Designing a minibinder against ribosomal protein uL10

The target is large ribosomal subunit protein uL10 from Desulfurella, possibly a single domain of it: MRKEKKIEIVETIKKNLENAQAVFLVDYSGVDVKKLESIREQVKELGDTFNVIKNTLVAKATQDTKWSNILSLLEGPNTFAVSYSDPIALAKLLLKAEKGIEKLQLKSAVMYGSVFNHDQIEAISKLPSREVLLAMLLGVLNAPARGLVSVLAGVLRKPLYALNAIKEQKSK

The starting design is a minibinder of 67 residues: SSEEEREREEEMVIIIVLIHETKPLIEDIKQSDDEEERESNRKIIKKLEKLKGEFEEILEELEEEAQ

A model of the two together, with the target as the first chain:
């Protein structure tokens, strides 16, 4: 690839990351092209992107930026899924795709200035939708912060507990 | 124990999400043009900022315990 073309791609990546909320790294090795395109279409429906990009180009685009935590994660083949509005929704989509496609592996994510491993992304994906989460925040304005943390920790472990917690919150 | 570490990690993830969802919620309410709701929005913003501060305190405590 010519140096001029590499510079254009790097600048495009930088521009695309300016408004990004999260970047997910996905190993696509051995995954059928038709299945990858299906995932890309679903990601696009969220308003997000799903692209195979050379690690060296991503490294150049992210060094010296708030996305520099990506640098330590650039090993092996990567597809980069970028969320612009709702990282929880994209996490749910990618994990669902991972369960349906044996060779697809969600590796890690960078969001909120932090690196999240697969187990942490699973925890994020089990949280309520952004709309529900925001409604819960507005519903507990006069309550201690730890109460909401406890309720959401319960959601991660027991769906029945989550239903009871939502019911209790509404009745108060 | 490893169970306590896992529970702490889950709480840290939850709190990070809460902090970063509370911030844009505050900004969205600040940008509302609804004059009839101006006083109510001011009160909500104050309560959200207090709640965000409490999340930040819990996160700091959890990060110290993890070290």
């Amino acid at each position: 690839m010519r140096k001029e073309k590499k510079i254009e791609i790097v600048e495009t990546i930088k521009k695309n990351l300016e408004n990004a909320q999260a970047v997910f790294l996905v190993d696509y090795s051995g995954v059928d092209v038709k299945k990858l395109e299906s995932i890309r279409e679903q990601v696009k429906e969220l308003g997000d992107t799903f692209n195979v990009i050379k690690n060296t180009l991503v490294a150049k685009a992210t060094q010296d930026t708030k996305w520099s935590n990506i640098l330590s994660l650039l090993e092996g083949p990567n597809t980069f899924a970028v969320s612009y509005s709702d990282p929880i929704a994209l996490a749910k989509l990618l994990l669902k795709a991972e369960k349906g496609i044996e060779k697809l592996q969600l590796k890690s994510a960078v969001m909120y200035g932090s690196v999240f491993n697969h187990d942490q992304i699973e925890a994020i994906s089990k949280l309520p939708s952004r709309e529900v989460l925001l409604a819960m925040l507005l519903g507990v304005l006069n309550a201690p912060a730890r109460g909401l943390v406890s309720v959401l920790a319960g959601v991660l472990r027991k769906p029945l507990y989550a239903l009871n917690a939502i019911k209790e919150q509404k009745s108060k | 124990s490893s169970e306590e570490e896992r529970e702490r990690e889950e709480e840290m993830v939850i709190i990070i999400v809460l902090i970063h969802e509370t911030k844009p919620l505050i900004e969205d309410i600040k940008q509302s043009d609804d004059e009839e709701e101006r006083e109510s929005n001011r009160k909500i913003i104050k309560k959200l900022e207090k709640l965000k501060g409490e999340f930040e305190e819990i996160l700091e405590e959890l990060e110290e315990e993890a070290q």

The site on the target is mostly helical. Its nonpolar side chains include I124, L127, L133, L134, L137, L138, L141, A145, L148, V149, L152, A153 and L156. Among and around them lie the aromatic Y112 and F116, the polar D119, Q120 and N142, and the positively charged R130, R146 and R157. The binder presents two helices to this surface, with interface residues running from E7 to L25 on helix 1 and from I44 to E61 on helix 2.

All structures and binding effects described here are computed predictions, not experimental measurements. Each round mutates the binder and compares the result with the baseline, the best design up to that point.

Round 1. E7→K/I58→V alters both helices. Binder E7 lies against target R157, and I58 packs against target A145 and R146. The predicted effect is strongly negative. K7 has no steady partner, V58 keeps only R146, and binder I44 and E54 lose their contacts with target L141 and A145. Lysine may be repelled by R157, and the shorter valine may loosen helix 2, but the two effects cannot be separated.

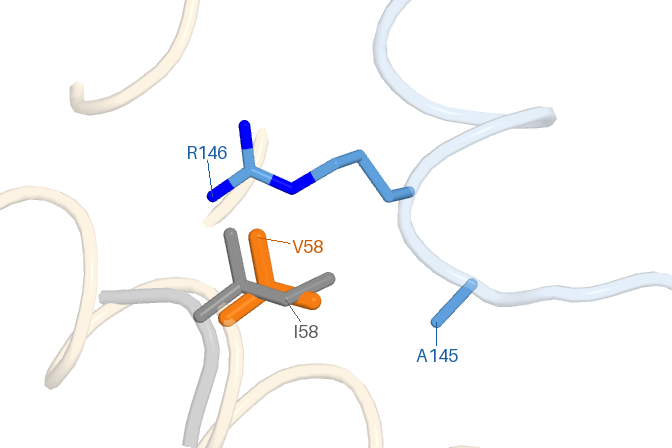
I58→V near target A145 and R146, with the old side chain in gray, the new one in orange and target residues in blue. Here and below, any dashes link polar atoms that lie close in one sampled model; the discussion ignores those that don't recur across predictions.

Round 2. L48→I/F55→A changes two nonpolar residues of helix 2. L48 touches target L141, while the F55 ring rests on target L137, A145 and V149. The pair is predicted to diminish binding sharply, and no reliable bound arrangement emerges. Removing the ring probably leaves a cavity, although the branching of isoleucine near the backbone could also disturb packing.

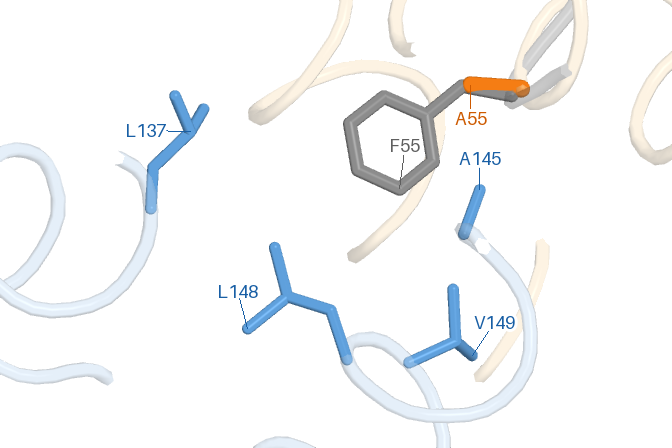
F55→A with target L137, A145, L148 and V149.

Round 3. In V17→P/I58→V, the residues replaced are V17, which contacts target L127, and I58, which contacts target A145 and R146. The result is a large predicted loss, with the binder's position left uncertain. Proline lacks the backbone NH needed for helical hydrogen bonding and may distort helix 1. I58→V has now appeared in two unfavorable pairs, but its own share is unknown.

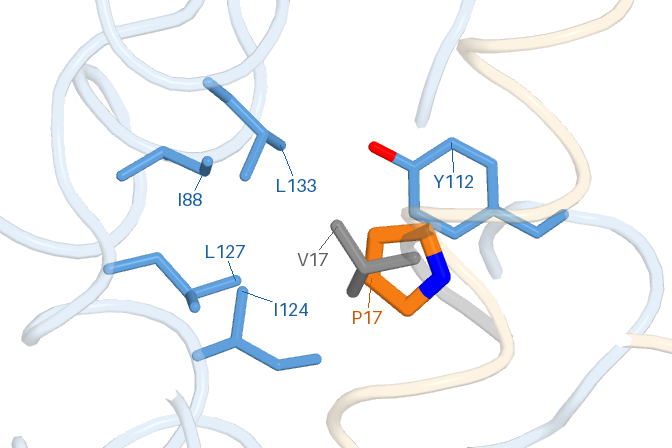
V17→P among target I88, Y112, I124, L127 and L133.

Round 4. I14→N replaces a helix 1 side chain nestled among target V149, L152, A153 and L156. The mutation is computed to be highly unfavorable, and the complex has no well-defined structure. Asparagine is not much smaller than isoleucine, but its amide would probably give up hydrogen bonds to water and find few replacements in this nonpolar patch.

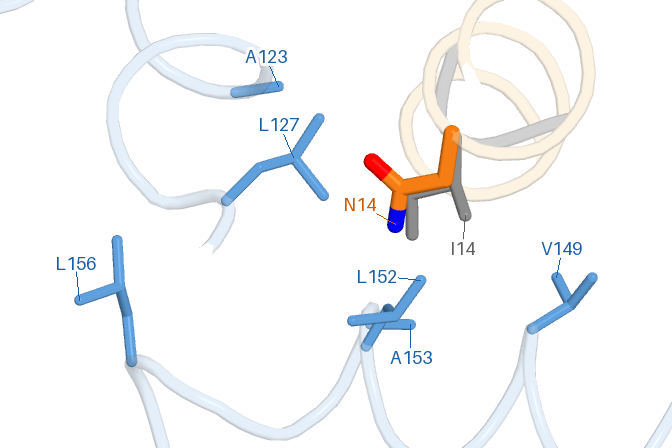
I14→N with target A123, L127, V149, L152, A153 and L156.

Round 5. L18→E/F55→Y mutates two residues that both reach target L137. L18 also touches target L133, L148 and L152, and F55 touches target A145 and V149. The combination is predicted to diminish binding greatly, and the binder cannot be placed with confidence. Burying a carboxylate among leucines is the likelier cause, since tyrosine preserves the ring, though this round alone cannot establish that.

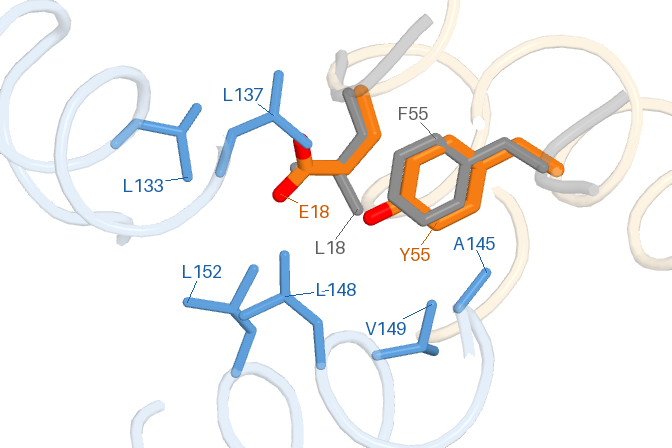
L18→E/F55→Y with target L133, L137, A145, L148, V149 and L152.

Round 6. I14→G removes the side chain that packs against target V149, L152, A153 and L156. A large loss is predicted, again without a dependable binding geometry. Glycine leaves the patch uncovered and also makes helices less stable. Together with round 4, this suggests that position 14 needs nonpolar bulk.

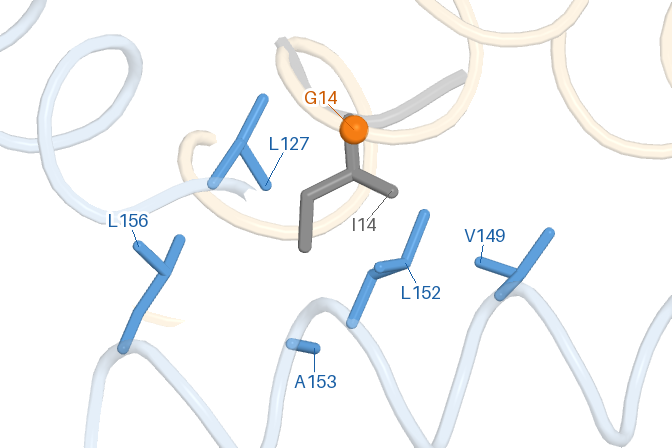
I14→G beside target L127, V149, L152, A153 and L156.

Round 7. H20→W enlarges the binder ring that lies against target Y112. The predicted effect is neutral, so H20 stays. W20 touches target Y112 and G113, but binder I16 loses its own contact with Y112. The larger ring seems to trade one contact for another.

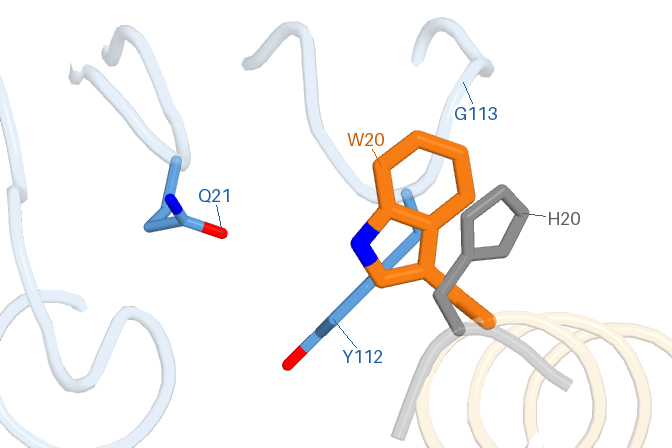
H20→W near target Q21, Y112 and G113.

Round 8. E10→D/L18→I makes two conservative changes in helix 1. E10 packs against target L156 and forms a salt bridge with target R157, while L18 contacts target L133, L137, L148 and L152. Predicted binding is essentially unchanged, and the pair is not kept. D10 retains L156 without the salt bridge, I18 retains L148 and L152, and binder E7 leaves R157. Meanwhile binder T22 and L48 pick up target L137, and binder E21 hydrogen bonds to target Y112. These new contacts may offset the losses, and position 18 remains aliphatic.

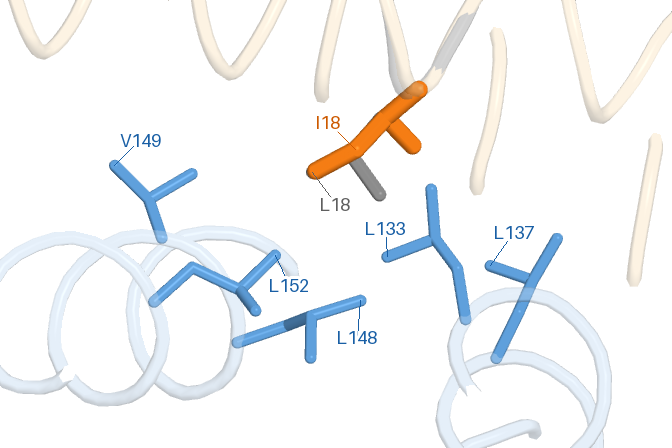
L18→I with target L133, L137, L148, V149 and L152.

Round 9. E9→M replaces a glutamate that hydrogen bonds to target Q120. The mutation is predicted to boost binding, and this design becomes the baseline. M9 packs against target D119 and Q120. A flexible, uncharged side chain can cover their surfaces, and it removes a negative charge near D119. These benefits plausibly outweigh a hydrogen bond that water could supply equally well.

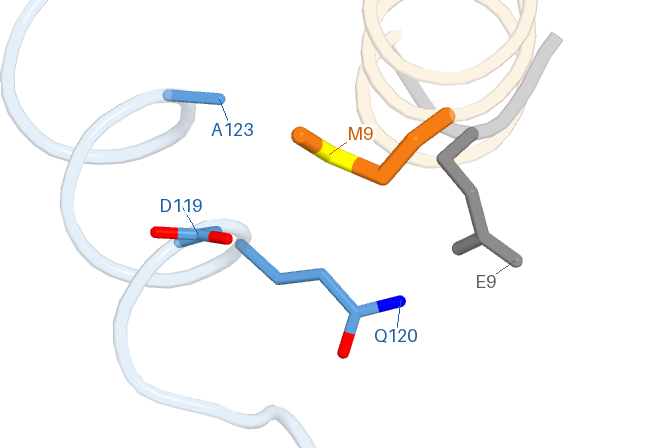
E9→M next to target D119, Q120 and A123.

Round 10. V13→Y/L48→E is made on the baseline that now carries M9. V13 sits against target F116, Q120 and I124, and L48 against target L141. The pair is computed to be very unfavorable, and no convincing complex forms in the model. Tyrosine may crowd a space suited to valine, and glutamate is a poor partner for leucine. Either could account for the result.

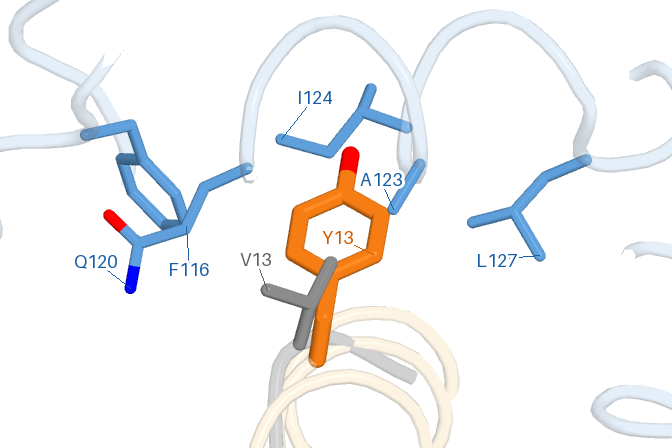
V13→Y, with the variant laid onto the earlier design's pose, near target F116, Q120, A123, I124 and L127.

Round 11. F55→Y adds a hydroxyl to the ring that contacts target L137, A145 and V149. The predicted effect is negligible, and F55 is retained. Y55 keeps the same partners, while binder I58 loses target A145 and binder R6 moves away from the like-charged target R157. Tolerance of tyrosine here strengthens the inference that L18→E drove the loss in round 5.

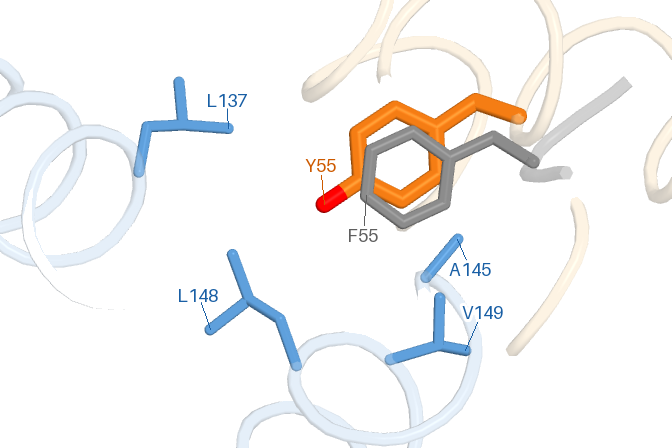
F55→Y with target L137, A145, L148 and V149.

Round 12. E11→A shortens a residue that, in the current baseline, forms a salt bridge with target R146 and packs against target V149. This is predicted to diminish binding. A11 makes no lasting contact, and binder E7 loses target R157. Glutamate probably contributes both its charge and the nonpolar stem of its side chain, and alanine can replace neither.

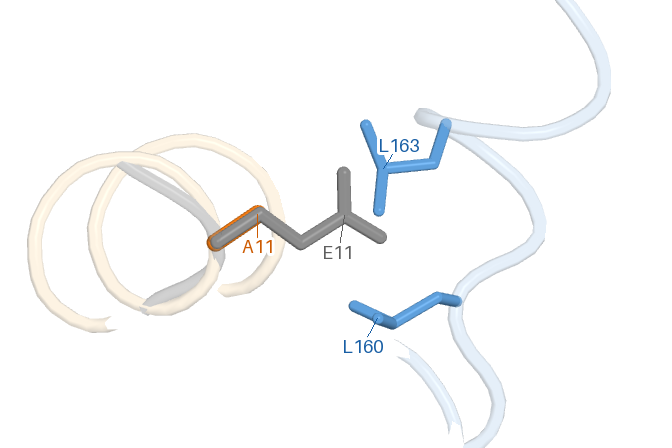
E11→A, with the old binder laid onto the new pose, shown with target L160 and L163.

Round 13. V17→H/L51→Y puts rings in place of two aliphatic residues. V17 touches target L127, and L51 touches target A145. The predicted effect is strongly negative, with no trustworthy placement of the binder. Histidine brings polar atoms toward a leucine, and tyrosine may be too large beside A145, but neither mutation is tested alone.

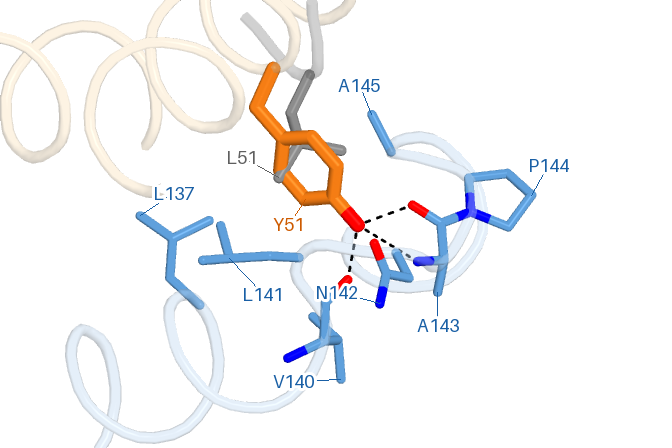
L51→Y near target L137 and the stretch from V140 to A145.

Round 14. V17→N changes only the binder valine that packs against target L127. The outcome is a large predicted loss. N17 still touches L127 and adds a hydrogen bond to target Y112. Elsewhere, binder F55 loses target V149, and binder R6 is no longer close to target R157. The new hydrogen bond probably fails to repay the cost of burying an amide, and asparagine is also a poor helix former.

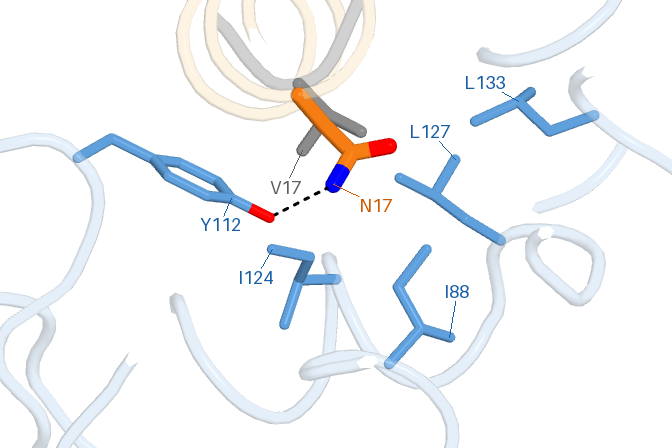
V17→N among target I88, Y112, I124, L127 and L133.

Round 15. V17→Y/E21→W mutates positions one helical turn apart. V17 contacts target L127, and E21 packs against target R130 and forms a salt bridge with it. The pair is computed to be unfavorable. Y17 reaches target Y112, I124, L127 and L133 and hydrogen bonds to the backbone of target P128. W21 lies against R130 and L133, and binder I14 and L18 gain target L127 and L133, respectively. The wider packing does not explain the loss, which may reflect the missing salt bridge or strain from fitting two large rings.

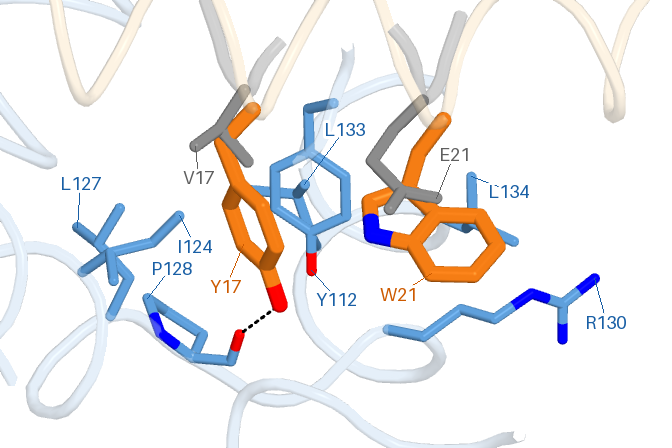
V17→Y/E21→W with target Y112, I124, L127, P128, R130, L133 and L134.

Round 16. E11→Q/L18→F removes a charge and enlarges a nonpolar side chain. E11 pairs with target R146 and touches target V149, while L18 in this baseline contacts target L137, L148 and L152. The mutations are predicted to diminish binding severely. Q11 keeps V149 but lacks the salt bridge. F18 adds target L133, yet binder I14, L25 and I44 lose target V149, L134 and L141, respectively. The ring may wedge the surfaces apart, and the lost charge may matter too, as in round 12.

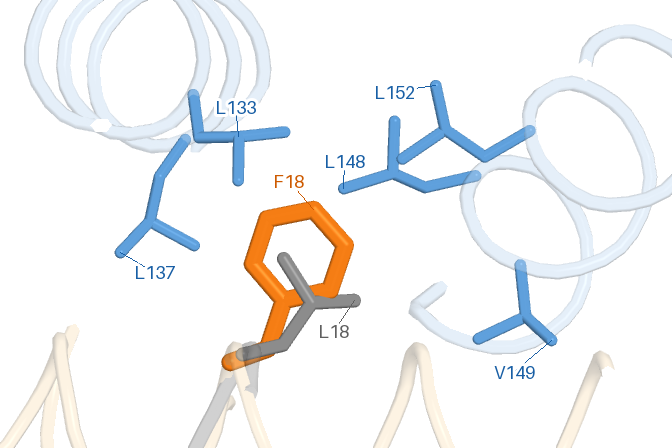
L18→F with target L133, L137, L148, V149 and L152.

Round 17. L51→N/I58→Y changes two helix 2 residues that touch target A145, with I58 also contacting target R146. The predicted effect is positive, and both mutations join M9 in the baseline. N51 stays against A145 and hydrogen bonds to the backbone of target V140. Y58 packs against R146 and V149, giving up A145. An amide suits an available backbone partner, and a flat ring can lie along an arginine side chain. Both are plausible contributions, but the gain can be assigned only to the pair.

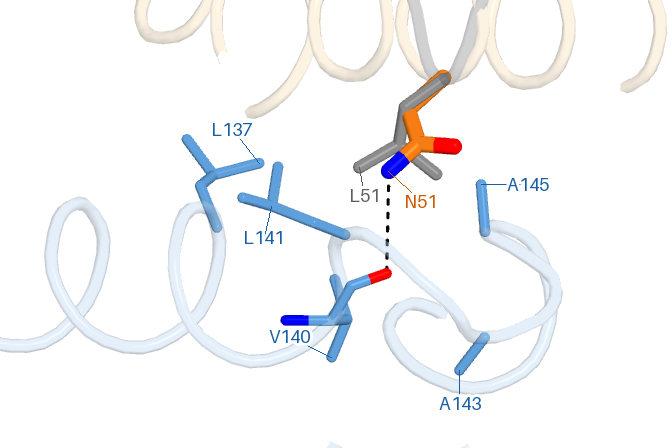
L51→N near target L137, V140, L141, A143 and A145.

Round 18. F55→Y/E56→Q alters adjacent residues. F55 rests on target L137, A145 and V149, whereas E56 has no steady contact with the target. The pair is computed to be about neutral and is not carried forward. Y55 preserves the packing and hydrogen bonds to the backbone of A145, but binder E54 loses its own bond to that backbone. Q56 remains unengaged. The exchange of hydrogen bonds may leave little net benefit.

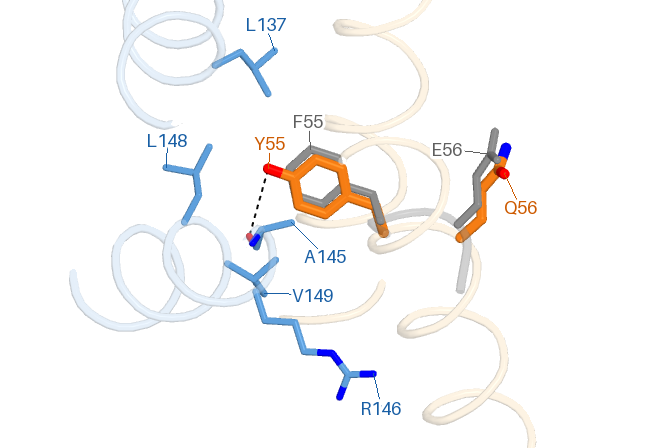
F55→Y/E56→Q with target L137, A145, R146, L148 and V149.

Round 19. F55→Y is now made alone on the baseline containing N51 and Y58, again replacing the ring against target L137, A145 and V149. No appreciable change in binding is predicted, and F55 stays. Y55 keeps those contacts and bonds to the A145 backbone, this time without displacing binder E54. The ring appears to do the useful work, with the hydroxyl perhaps gaining only as much as it gives up on leaving water.

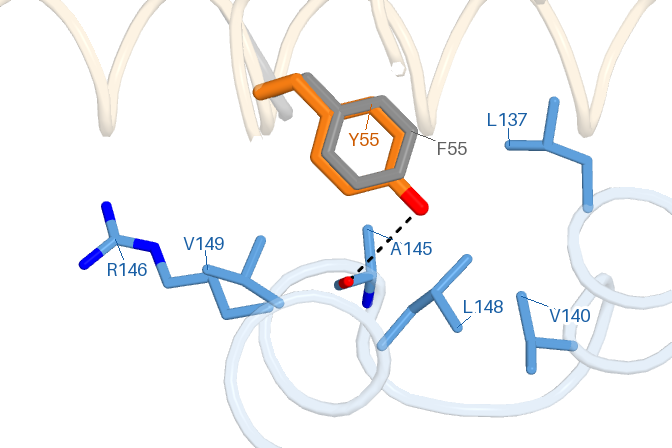
F55→Y with target L137, V140, A145, R146, L148 and V149.

The best design overall is the one from round 17, carrying E9→M/L51→N/I58→Y. Its modelled interface is confident, and it shows a large predicted gain over the start. Its sequence is: SSEEERERMEEMVIIIVLIHETKPLIEDIKQSDDEEERESNRKIIKKLEKNKGEFEEYLEELEEEAQ

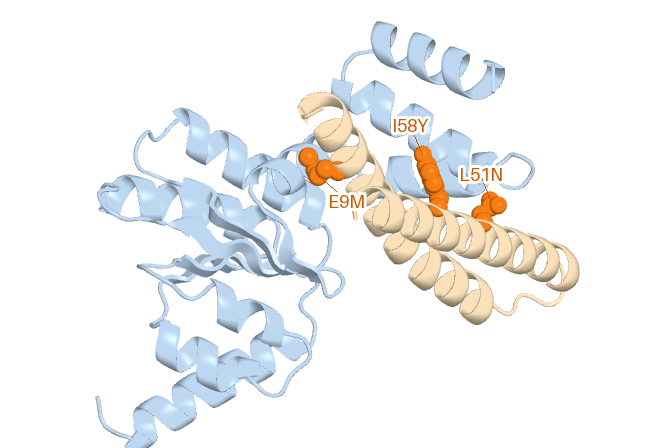
The final complex, with the target in pale blue, the binder in pale orange and the side chains that differ from the start as orange spheres.

Against this target, the predictions favor a nonpolar center built from binder I14, V17, L18 and F55. Position 14 needs hydrophobic bulk against target V149, L152, A153 and L156, and position 17 does best with valine against target L127. Position 18 appears to suit leucine or isoleucine, and position 55 accepts phenylalanine or tyrosine over target L137, A145 and V149. Binder V13 and L48 are also worth keeping, although they were changed only in pairs.

Around that center, the predictions favor methionine at binder position 9 beside target D119 and Q120, and the combination of N51 at the target V140 backbone with Y58 against target R146 and V149. They favor keeping E11 near R146 and, less certainly, E7 and E21 near target R157 and R130. Position 20 accepts a larger ring without benefit. The changes to avoid are polar or charged side chains in the nonpolar center, glycine or proline within helix 1, and probably large rings at positions 13, 17 and 18. Added contacts or hydrogen bonds do not by themselves bring a predicted gain, and the side chain must also match the size and polarity of the surface it covers.